An antibody Fv against a Deinococcus DUF7674 domain-containing protein

The starting design was an antibody Fv that sat against the helices and an adjoining acidic loop of a DUF7674 domain-containing protein from Deinococcus. All structures and binding effects here were computed, and none has been tested by experiment. Numbering runs sequentially along each chain.

Target: MSAVIDATHLQFLILQLIPEFEVDDERTSKGRPPSEAWLFMHLLDVVDPWVRAGDEARIQPIFALIERCQIEGTTAVANEACTCFLESLSNRLLITA

Starting design: VH: QVQLVQSGAEVKKPGSSVKVSCKASGGSIIDYPVSWVRQAPGQGLEWMGWIFLKYDLDNYAQKFQGRVIITADESSNTAYMELNSLKSEDTAVYYCAKPDDNDEYLYNADNYFIWDIWGQGTMVTVSS VL: DIVLTQTPLSLPVSLGDQASISCRSSQSLLSSYATRQLHWYLQKPGQSPKLLIYKVSNRLSGVPDRFSGSGSGTDFTLKISRVEAEDLGVYFCSQLVTIHAITFGAGTKLELK

Predicted complex (target, then binder):
């Protein structure tokens, strides 16, 4: 079975959960596709306030998506779900606690 | 050149269903979202929904949720829109539309709904 | 849903006139990172809509430079510097703030006096 979640697929999956999510930073990308790393870091920036507030209803679908990315993603998507989202979130919580 | 060719005009009775086809040539029905838009006679445009078969994703406008079914078939490179429980206000021209596979604007998901390529339209008339 | 209000609904012109068509959204289309998805289409009688301008101000390849788009926030404008016969028809704006809710303006008919 080939991996089914690439960067474009990820953008659509995020938009279905967070309709106002901005999938690109035109200030820096200059019309190039956003990287997986950028997408997960931006997602973390959006989700971080929800995690800190304990908003289970909002965060549960996001963590389900992250788990799916680790299982069904391309190598890049799976790696960045771990490093740019999960490890980065853990580091933010440790620093501010 | 990317082209979308739709099935022919239909006359339907209230309460029945219609299924309109949209076949792509020179481009893919699968690799980008295909959207459906309708236009009642003398009226404006109304978005109905889209399908992105590559990722098994779809979305429907709230007004049509439960009455419209959008599908696509990879082997025939064809998308379909089925509208059920037809009413007289469903009389309209139905269009399929998609981005141009060859255009430079296709670098992120938001740009996949720039409708550069349109089908010729399918008139559906609902009357007793 | 975001409502797009176009004015005027009918715009009678003489060939060679400058024309200006307004599209106002019920909610701000501002974005922190990217140009918002506000597009302009022309529909000639008996034809499908044709994309002219995407993302506020980008002319599609093959669209004459007499067409220009501008605006931000809630107010957007399409201008034609010198109207030609081939420009007659109905102009629609459209928006996509979310992929769940795409809407159109009611249209502005550009027609001869």
């Amino acid at each position: 079975m080939s991996a089914v979640i690439d960067a474009t697929h990820l953008q659509f999956l995020i938009l279905q959960l967070i309709p106002e999510f901005e999938v690109d930073d035109e200030r820096t990308s200059k019309g190039r596709p956003p990287s997986e790393a950028w997408l997960f870091m931006h997602l973390l920036d959006v989700v971080d306030p929800w995690v800190r507030a304990g908003d289970e209803a909002r965060i549960q679908p996001i963590f389900a998506l992250i788990e799916r990315c680790q299982i069904e993603g391309t190598t890049a998507v799976a790696n960045e779900a771990c490093t740019c989202f999960l490890e980065s979130l853990s580091n933010r919580l440790l620093i501010t606690a | 050149q990317v082209q979308l060719v739709q099935s022919g005009a239909e006359v339907k009775k209230p309460g029945s269903s219609v299924k309109v086809s949209c076949k792509a040539s020179g481009g893919s029905i699968i690799d980008y979202p295909v959207s459906w838009v309708r236009q009642a006679p003398g009226q404006g445009l109304e978005w109905m929904g889209w399908i992105f078969l590559k990722y098994d994703l779809d979305n429907y406008a709230q007004k049509f949720q439960g009455r419209v079914i959008i599908t696509a078939d990879e082997s025939s490179n064809t998308a379909y829109m089925e509208l059920n429980s037809l009413k007289s206000e469903d009389t309209a021209v139905y269009y399929c539309a998609k981005p141009d596979d060859n255009d430079e604007y296709l670098y992120n998901a938001d740009n996949y709904f720039i409708w550069d390529i349109w089908g010729q339209g399918t008139m559906v008339t609902v009357s007793s | 849903d975001i409502v797009l209000t176009q004015t005027p609904l009918s715009l009678p012109v003489s060939l060679g006139d400058q024309a200006s068509i307004s599209c106002r959204s019920s909610q701000s289309l501002l974005s922190s990172y990217a140009t918002r998805q506000l597009h302009w289409y022309l529909q000639k009688p008996g034809q499908s809509p044709k994309l002219l301008i995407y993302k506020v101000s980008n002319r599609l390849s093959g669209v004459p430079d007499r067409f220009s788009g501008s605006g931000s926030g809630t107010d957007f404008t399409l201008k034609i510097s010198r109207v030609e016969a081939e420009d007659l028809g109905v102009y629609f704006c459209s928006q996509l703030v979310t992929i769940h809710a795409i809407t159109f303006g009611a249209g502005t008919k550009l027609e001869l006096k």

Heavy Pro33, Trp50, Phe52, Leu57, Tyr112 and Phe113 gathered around the target's helical Phe12. Light CDR3 lay along target Leu15, Gln16 and Pro19, while light CDR1 and heavy CDR3 met the loop running from Glu22 to Pro33. Each variant was built on the best design so far, the incumbent, and compared with it.

The first variant combined heavy Y112L with light A34N and I99S. Tyr112 had packed on target Thr8 and Phe12, Ala34 had grazed the acidic loop, and Ile99 had rested on target Leu15. Predicted affinity fell sharply, and no reliable pose emerged. Shrinking two packing side chains at once may have removed too much nonpolar surface.

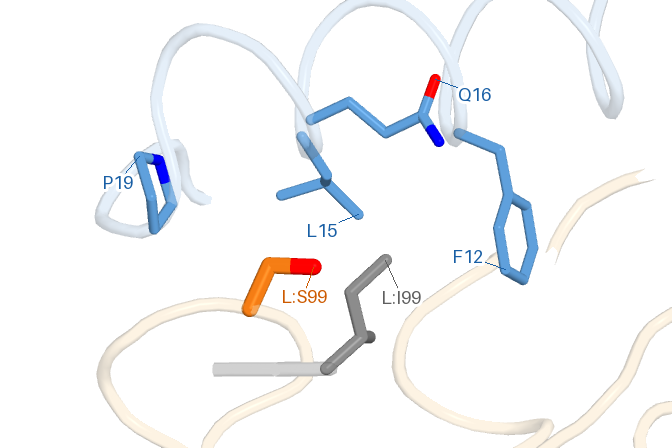
Light I99S near target Phe12, Leu15, Gln16 and Pro19, with the old side chain gray, the new one orange and the target blue. Dashes in these pictures mark polar contacts in a single prediction; the text follows the consensus of the predictions, so the two can differ.

Next came heavy F52Y and Y112H with light I99M, changing two neighbors of target Phe12 and the contact with Leu15. Again predicted affinity dropped steeply. The model could not place the antibody with confidence, so the cause remained open.

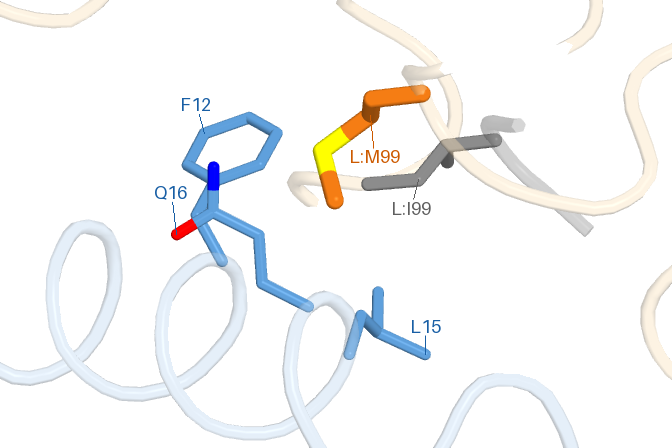
Light I99M beside target Phe12, Leu15 and Gln16.

Heavy Y55M and Y107T were then joined by light H100S. Tyr55 had hydrogen-bonded to target Asp6 and touched Thr8 and His9; Tyr107 had bonded to Glu26 and lain along Gly31 to Pro33; His100 had covered Gln16 and Pro19. The result was a large fall in predicted affinity. The pose shifted, with Met55 on target His9 and Leu13, Thr107 reaching only Gly31, and Ser100 detached. Losing rings and hydrogen bonds at separate sites probably loosened the whole fit.

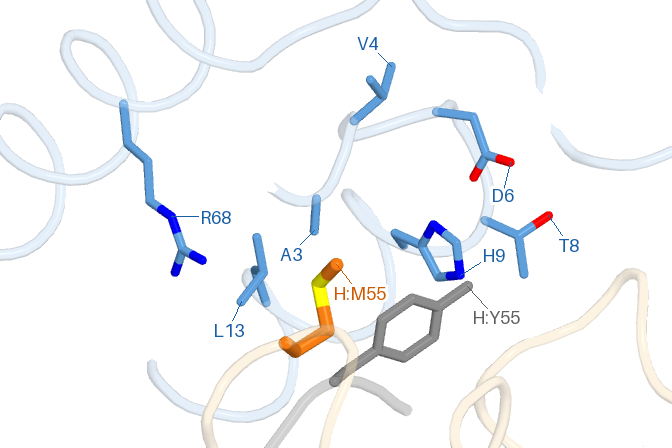
Heavy Y55M among target Asp6, Thr8, His9 and Leu13.

Another variant carried heavy Y107R and A109N with light S32R. Besides Tyr107's loop contacts, this involved Ala109, packed on target Gln11 and Phe12, and Ser32, whose backbone bonded to Glu22. Predicted affinity fell. Asn109 still engaged Gln11 and Arg32 formed a salt bridge to target Asp45, but Arg107 found no stable partner and heavy Asn108 lost its bond to Asp24. The new ion pair apparently did not offset the lost loop contacts.

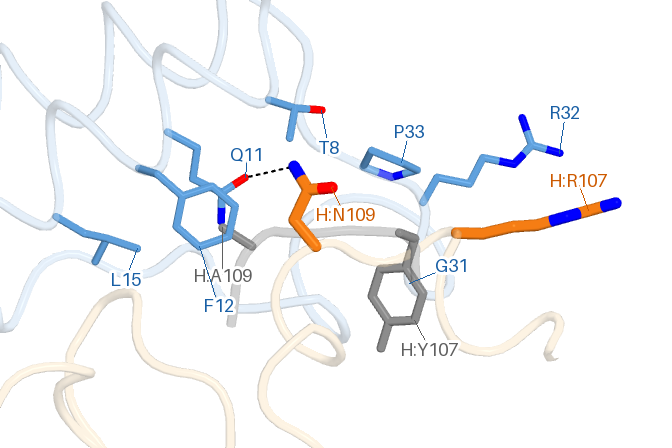
Heavy A109N and Y107R with target Gln11, Phe12 and Gly31 to Pro33.

Heavy D110L, on its own, replaced an aspartate lying against target Val23. Predicted affinity rose, and this variant became the incumbent. Leu110 packed on both Leu15 and Val23, although light Lys55 lost its salt bridge to target Glu26. Leucine likely suited this nonpolar patch better than a carboxylate, which is costly to bury and was close to an acidic loop.

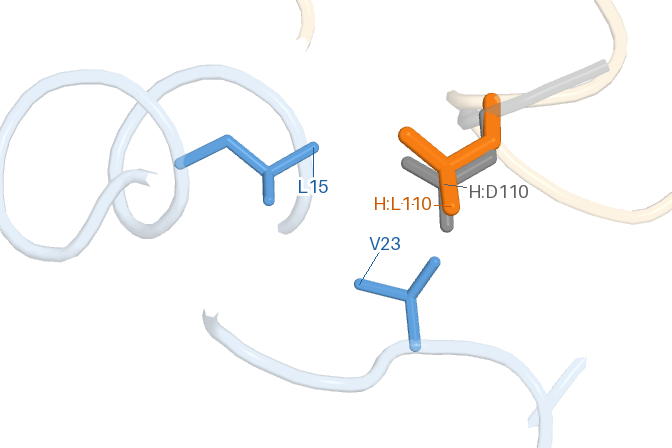
Heavy D110L against target Leu15 and Val23.

Heavy F113L altered one of the rings touching target Phe12. Predicted affinity was essentially unchanged, and the incumbent stayed. Leu113 made no lasting target contact, suggesting that this ring was a minor contributor.

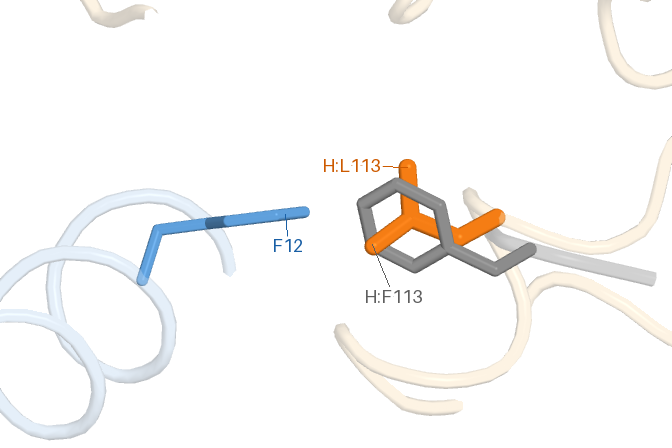
Heavy F113L near target Phe12.

The following variant put heavy A109V together with light A34K and T98M. Ala109 had met target Gln11 and Phe12, Ala34 had brushed Glu22, and Thr98 had sat on Pro19. Predicted affinity held level, so none was kept. Val109 added target Val23 but lost the backbone bond to Gln11, Met98 extended to Glu20, and Lys34 remained peripheral. Gains and losses may have canceled.

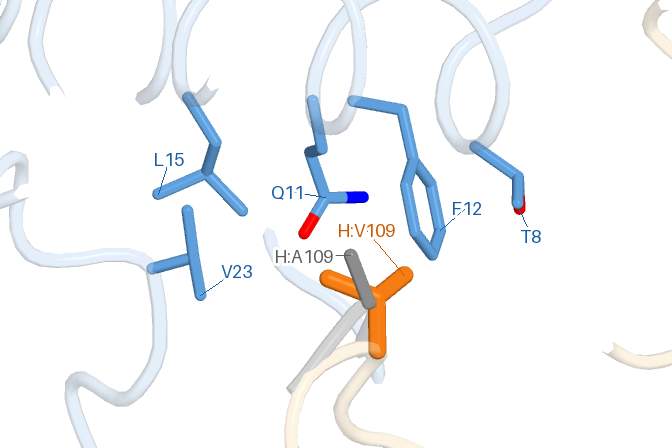
Heavy A109V among target Gln11, Phe12 and Val23.

Light A34K returned with light T98Y and heavy W50V, changing the Pro19 contact again and a tryptophan that now only skimmed target Phe12. This time predicted affinity declined. Val50 was out of contact, Tyr98 covered target Pro19 and Glu20, and light His100 let go of Gln16. Since Lys34 had just been tolerated, the cavity at heavy 50 or the bulk at light 98 seemed likelier causes.

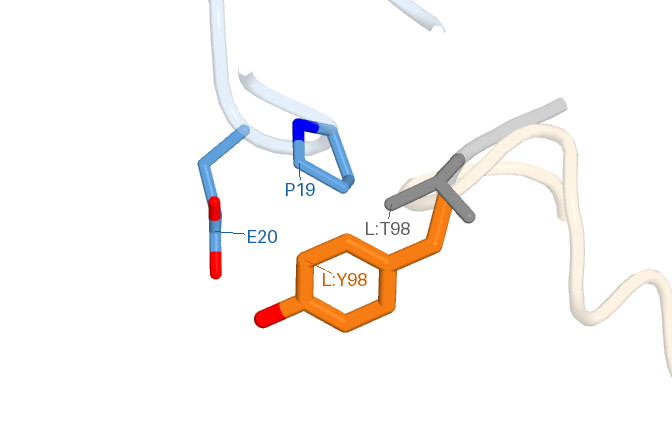
Light T98Y beside target Pro19 and Glu20.

Heavy Y55Q and Y112I came with light I99T. Tyr55 had spanned target Ala3 to Phe12, bonding to Asp6; Tyr112 had touched Thr8 and Phe12, and Ile99 had touched Leu15. Predicted affinity plunged, leaving no dependable pose. All three side chains became smaller, plausibly weakening the packing along the helix.

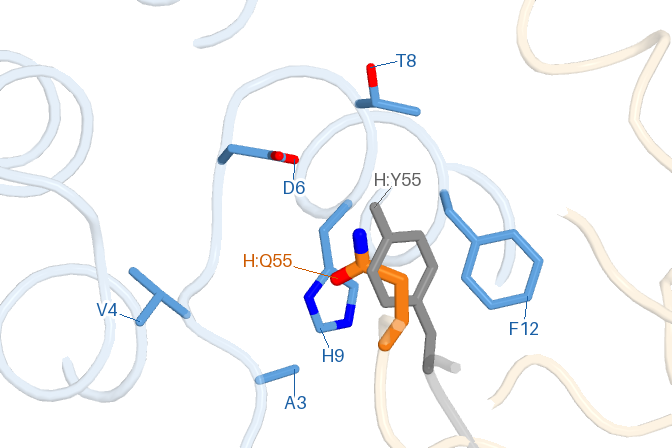
Heavy Y55Q near target Ala3, Asp6, Thr8, His9 and Phe12.

Heavy L110Y revisited the leucine on target Leu15 and Val23. There was no appreciable change in predicted affinity, and leucine was retained. Tyr110 preserved that packing and hydrogen-bonded to the backbone of target Phe21. Covering the patch with an uncharged side chain seemed to matter more than the extra bond.

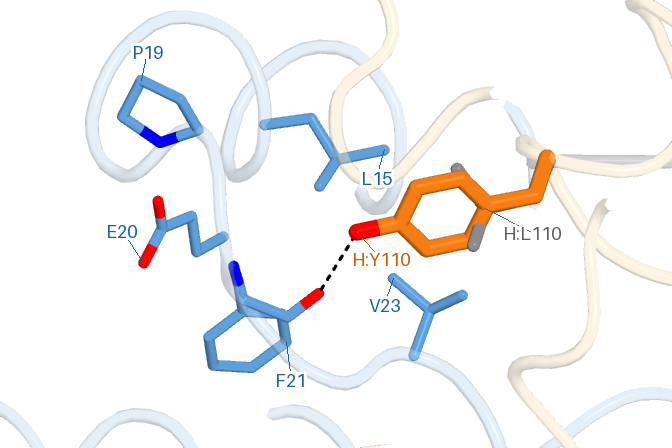
Heavy L110Y with target Leu15, Phe21 and Val23.

Heavy F52Y and Y112L, both at target Phe12, were then tried with light Y33F, whose tyrosine had packed on Glu22. Predicted affinity stayed about the same, leaving the incumbent in place. Tyr52 and Leu112 both touched Phe12, and light Phe33 lay on target Glu22 and Asp25. Each heavy replacement had appeared in an earlier steep fall alongside a change at light Ile99, which now drew suspicion to that isoleucine.

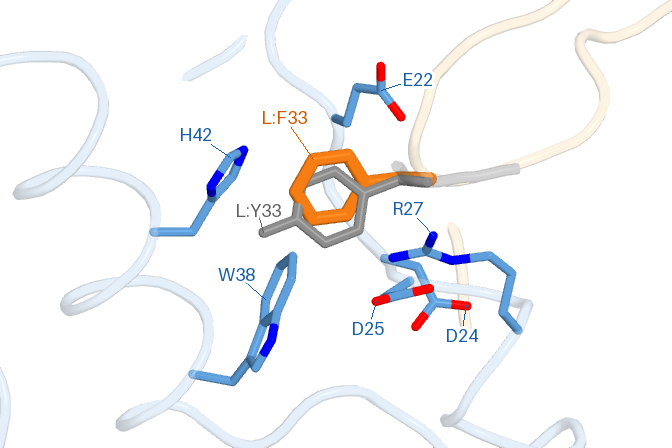
Light Y33F near target Glu22, Asp25 and His42.

Heavy I30S and Y107K were combined with light R36K. Only Tyr107 had been in steady contact, along target Gly31 to Pro33. Predicted affinity increased, and all three replacements passed into the new incumbent. Lys107 hydrogen-bonded to the backbone of target Gly31, heavy Asn108 gained packing on Asp24 and Pro34, and light Ser32 bonded through its backbone to Arg27. Ser30 and Lys36 stayed clear of the target. The loop may have seated better, but lysine was not tested alone, and the earlier arginine variant argued against charge as a sufficient explanation.

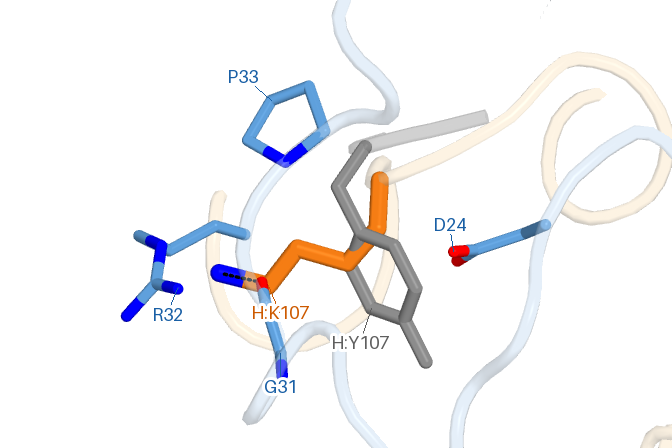
Heavy Y107K with target Asp24, Gly31, Arg32 and Pro33.

Heavy Y112F was next, with light Q37T and I99L. Tyr112 still touched target Thr8 and Phe12, Ile99 now touched Phe12 and Leu15, and Gln37 had no regular partner. Predicted affinity fell a long way. Phe112 and Leu99 kept the same neighbors, while heavy Lys107 lost its Gly31 bond and heavy Asn108 left Pro34. These contacts hardly explained so large a fall, though isoleucine's branched shape may have mattered.

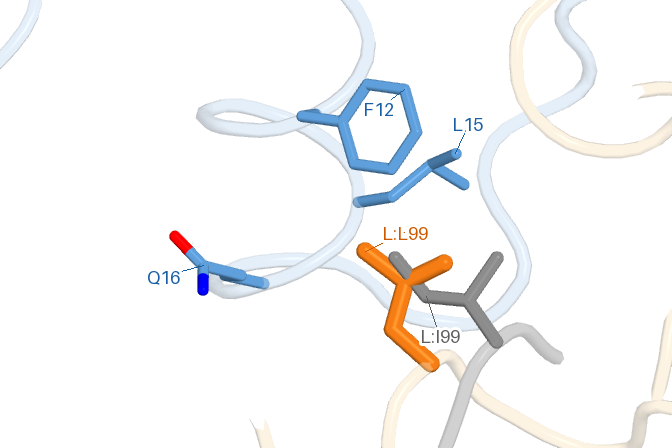
Light I99L against target Phe12, Leu15 and Gln16.

Heavy N108D and A109P accompanied light Y33R. Asn108 had hydrogen-bonded to target Asp24 and Glu26, Ala109's backbone to Gln11, and Tyr33 to His42 while packing on Glu22 and Asp25. Predicted affinity suffered a steep fall. In a shifted pose, Asp108 touched only target Thr28, Pro109 lay on Thr8 and Phe12, and Arg33 scarcely reached the target. Aspartate was probably repelled by the acidic loop, and proline lacks a backbone NH to donate, but their effects could not be separated.

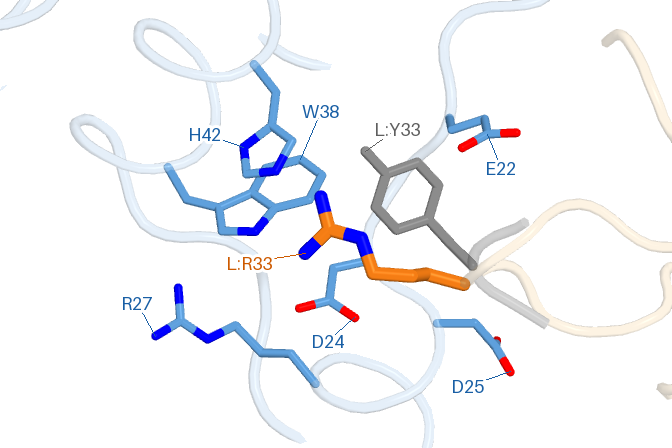
Light Y33R near target Glu22, Asp24, Asp25 and His42.

The single replacement heavy F52L removed a ring packed on target Phe12. Predicted affinity fell heavily. Leu52 still touched Phe12, but contacts with target Ala3, Glu22 and Pro34 were lost elsewhere. Given that tyrosine had been tolerated in one combination, the position appeared to need a flat aromatic face.

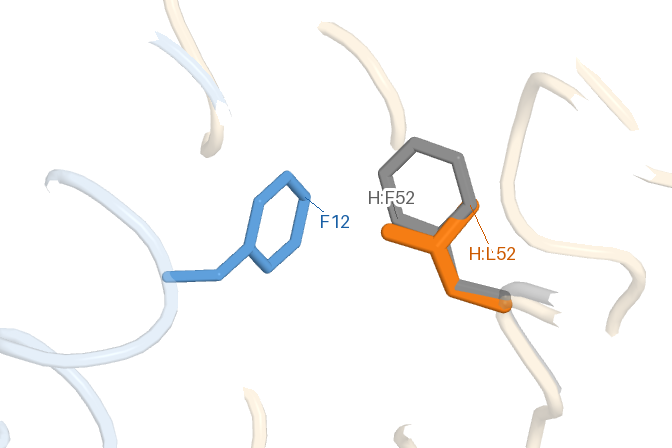
Heavy F52L against target Phe12.

Light T98N changed the threonine resting on target Pro19. Predicted affinity went down, and the incumbent stood. Asn98 still touched Pro19, while heavy Lys107 traded its bond to target Gly31 for packing on Pro33. A polar amide may cover proline less well than threonine or methionine does.

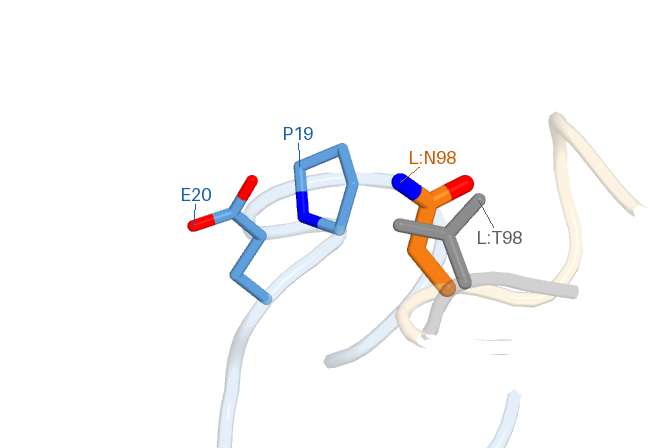
Light T98N beside target Pro19 and Glu20.

The best design overall carried heavy I30S, Y107K and D110L with light R36K. Its interface was modeled confidently, and its predicted affinity was far above the starting design's.

Final design: VH: QVQLVQSGAEVKKPGSSVKVSCKASGGSISDYPVSWVRQAPGQGLEWMGWIFLKYDLDNYAQKFQGRVIITADESSNTAYMELNSLKSEDTAVYYCAKPDDNDEYLKNALNYFIWDIWGQGTMVTVSS VL: DIVLTQTPLSLPVSLGDQASISCRSSQSLLSSYATKQLHWYLQKPGQSPKLLIYKVSNRLSGVPDRFSGSGSGTDFTLKISRVEAEDLGVYFCSQLVTIHAITFGAGTKLELK

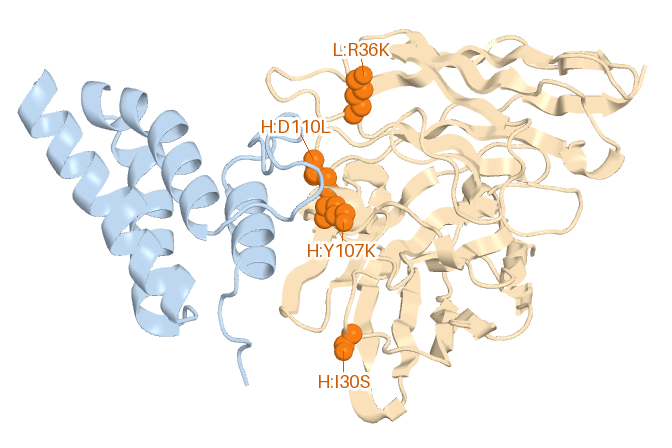
The whole final complex, with the target pale blue, the binder pale orange and side chains differing from the start as orange spheres.

For this target, the predictions favored an aromatic ring at heavy 52 against Phe12 and a sizable uncharged residue, leucine or tyrosine, at heavy 110 over the Leu15 and Val23 patch. They also favored keeping light Ile99: every variant changing it fell sharply, though each also changed heavy 112. Light Thr98 suited target Pro19, whereas heavy 112 and 113 could each accept leucine.

With less certainty, since the evidence came from combinations, they favored heavy Tyr55 at target Asp6, and heavy Lys107, Asn108 and Ala109 hydrogen-bonding to Gly31, the acidic loop and Gln11, with a ring at light 33 beside Glu22. The choices to avoid were leucine at heavy 52, aspartate at heavy 110 and asparagine at light 98, and probably an acid at heavy 108 or proline at heavy 109.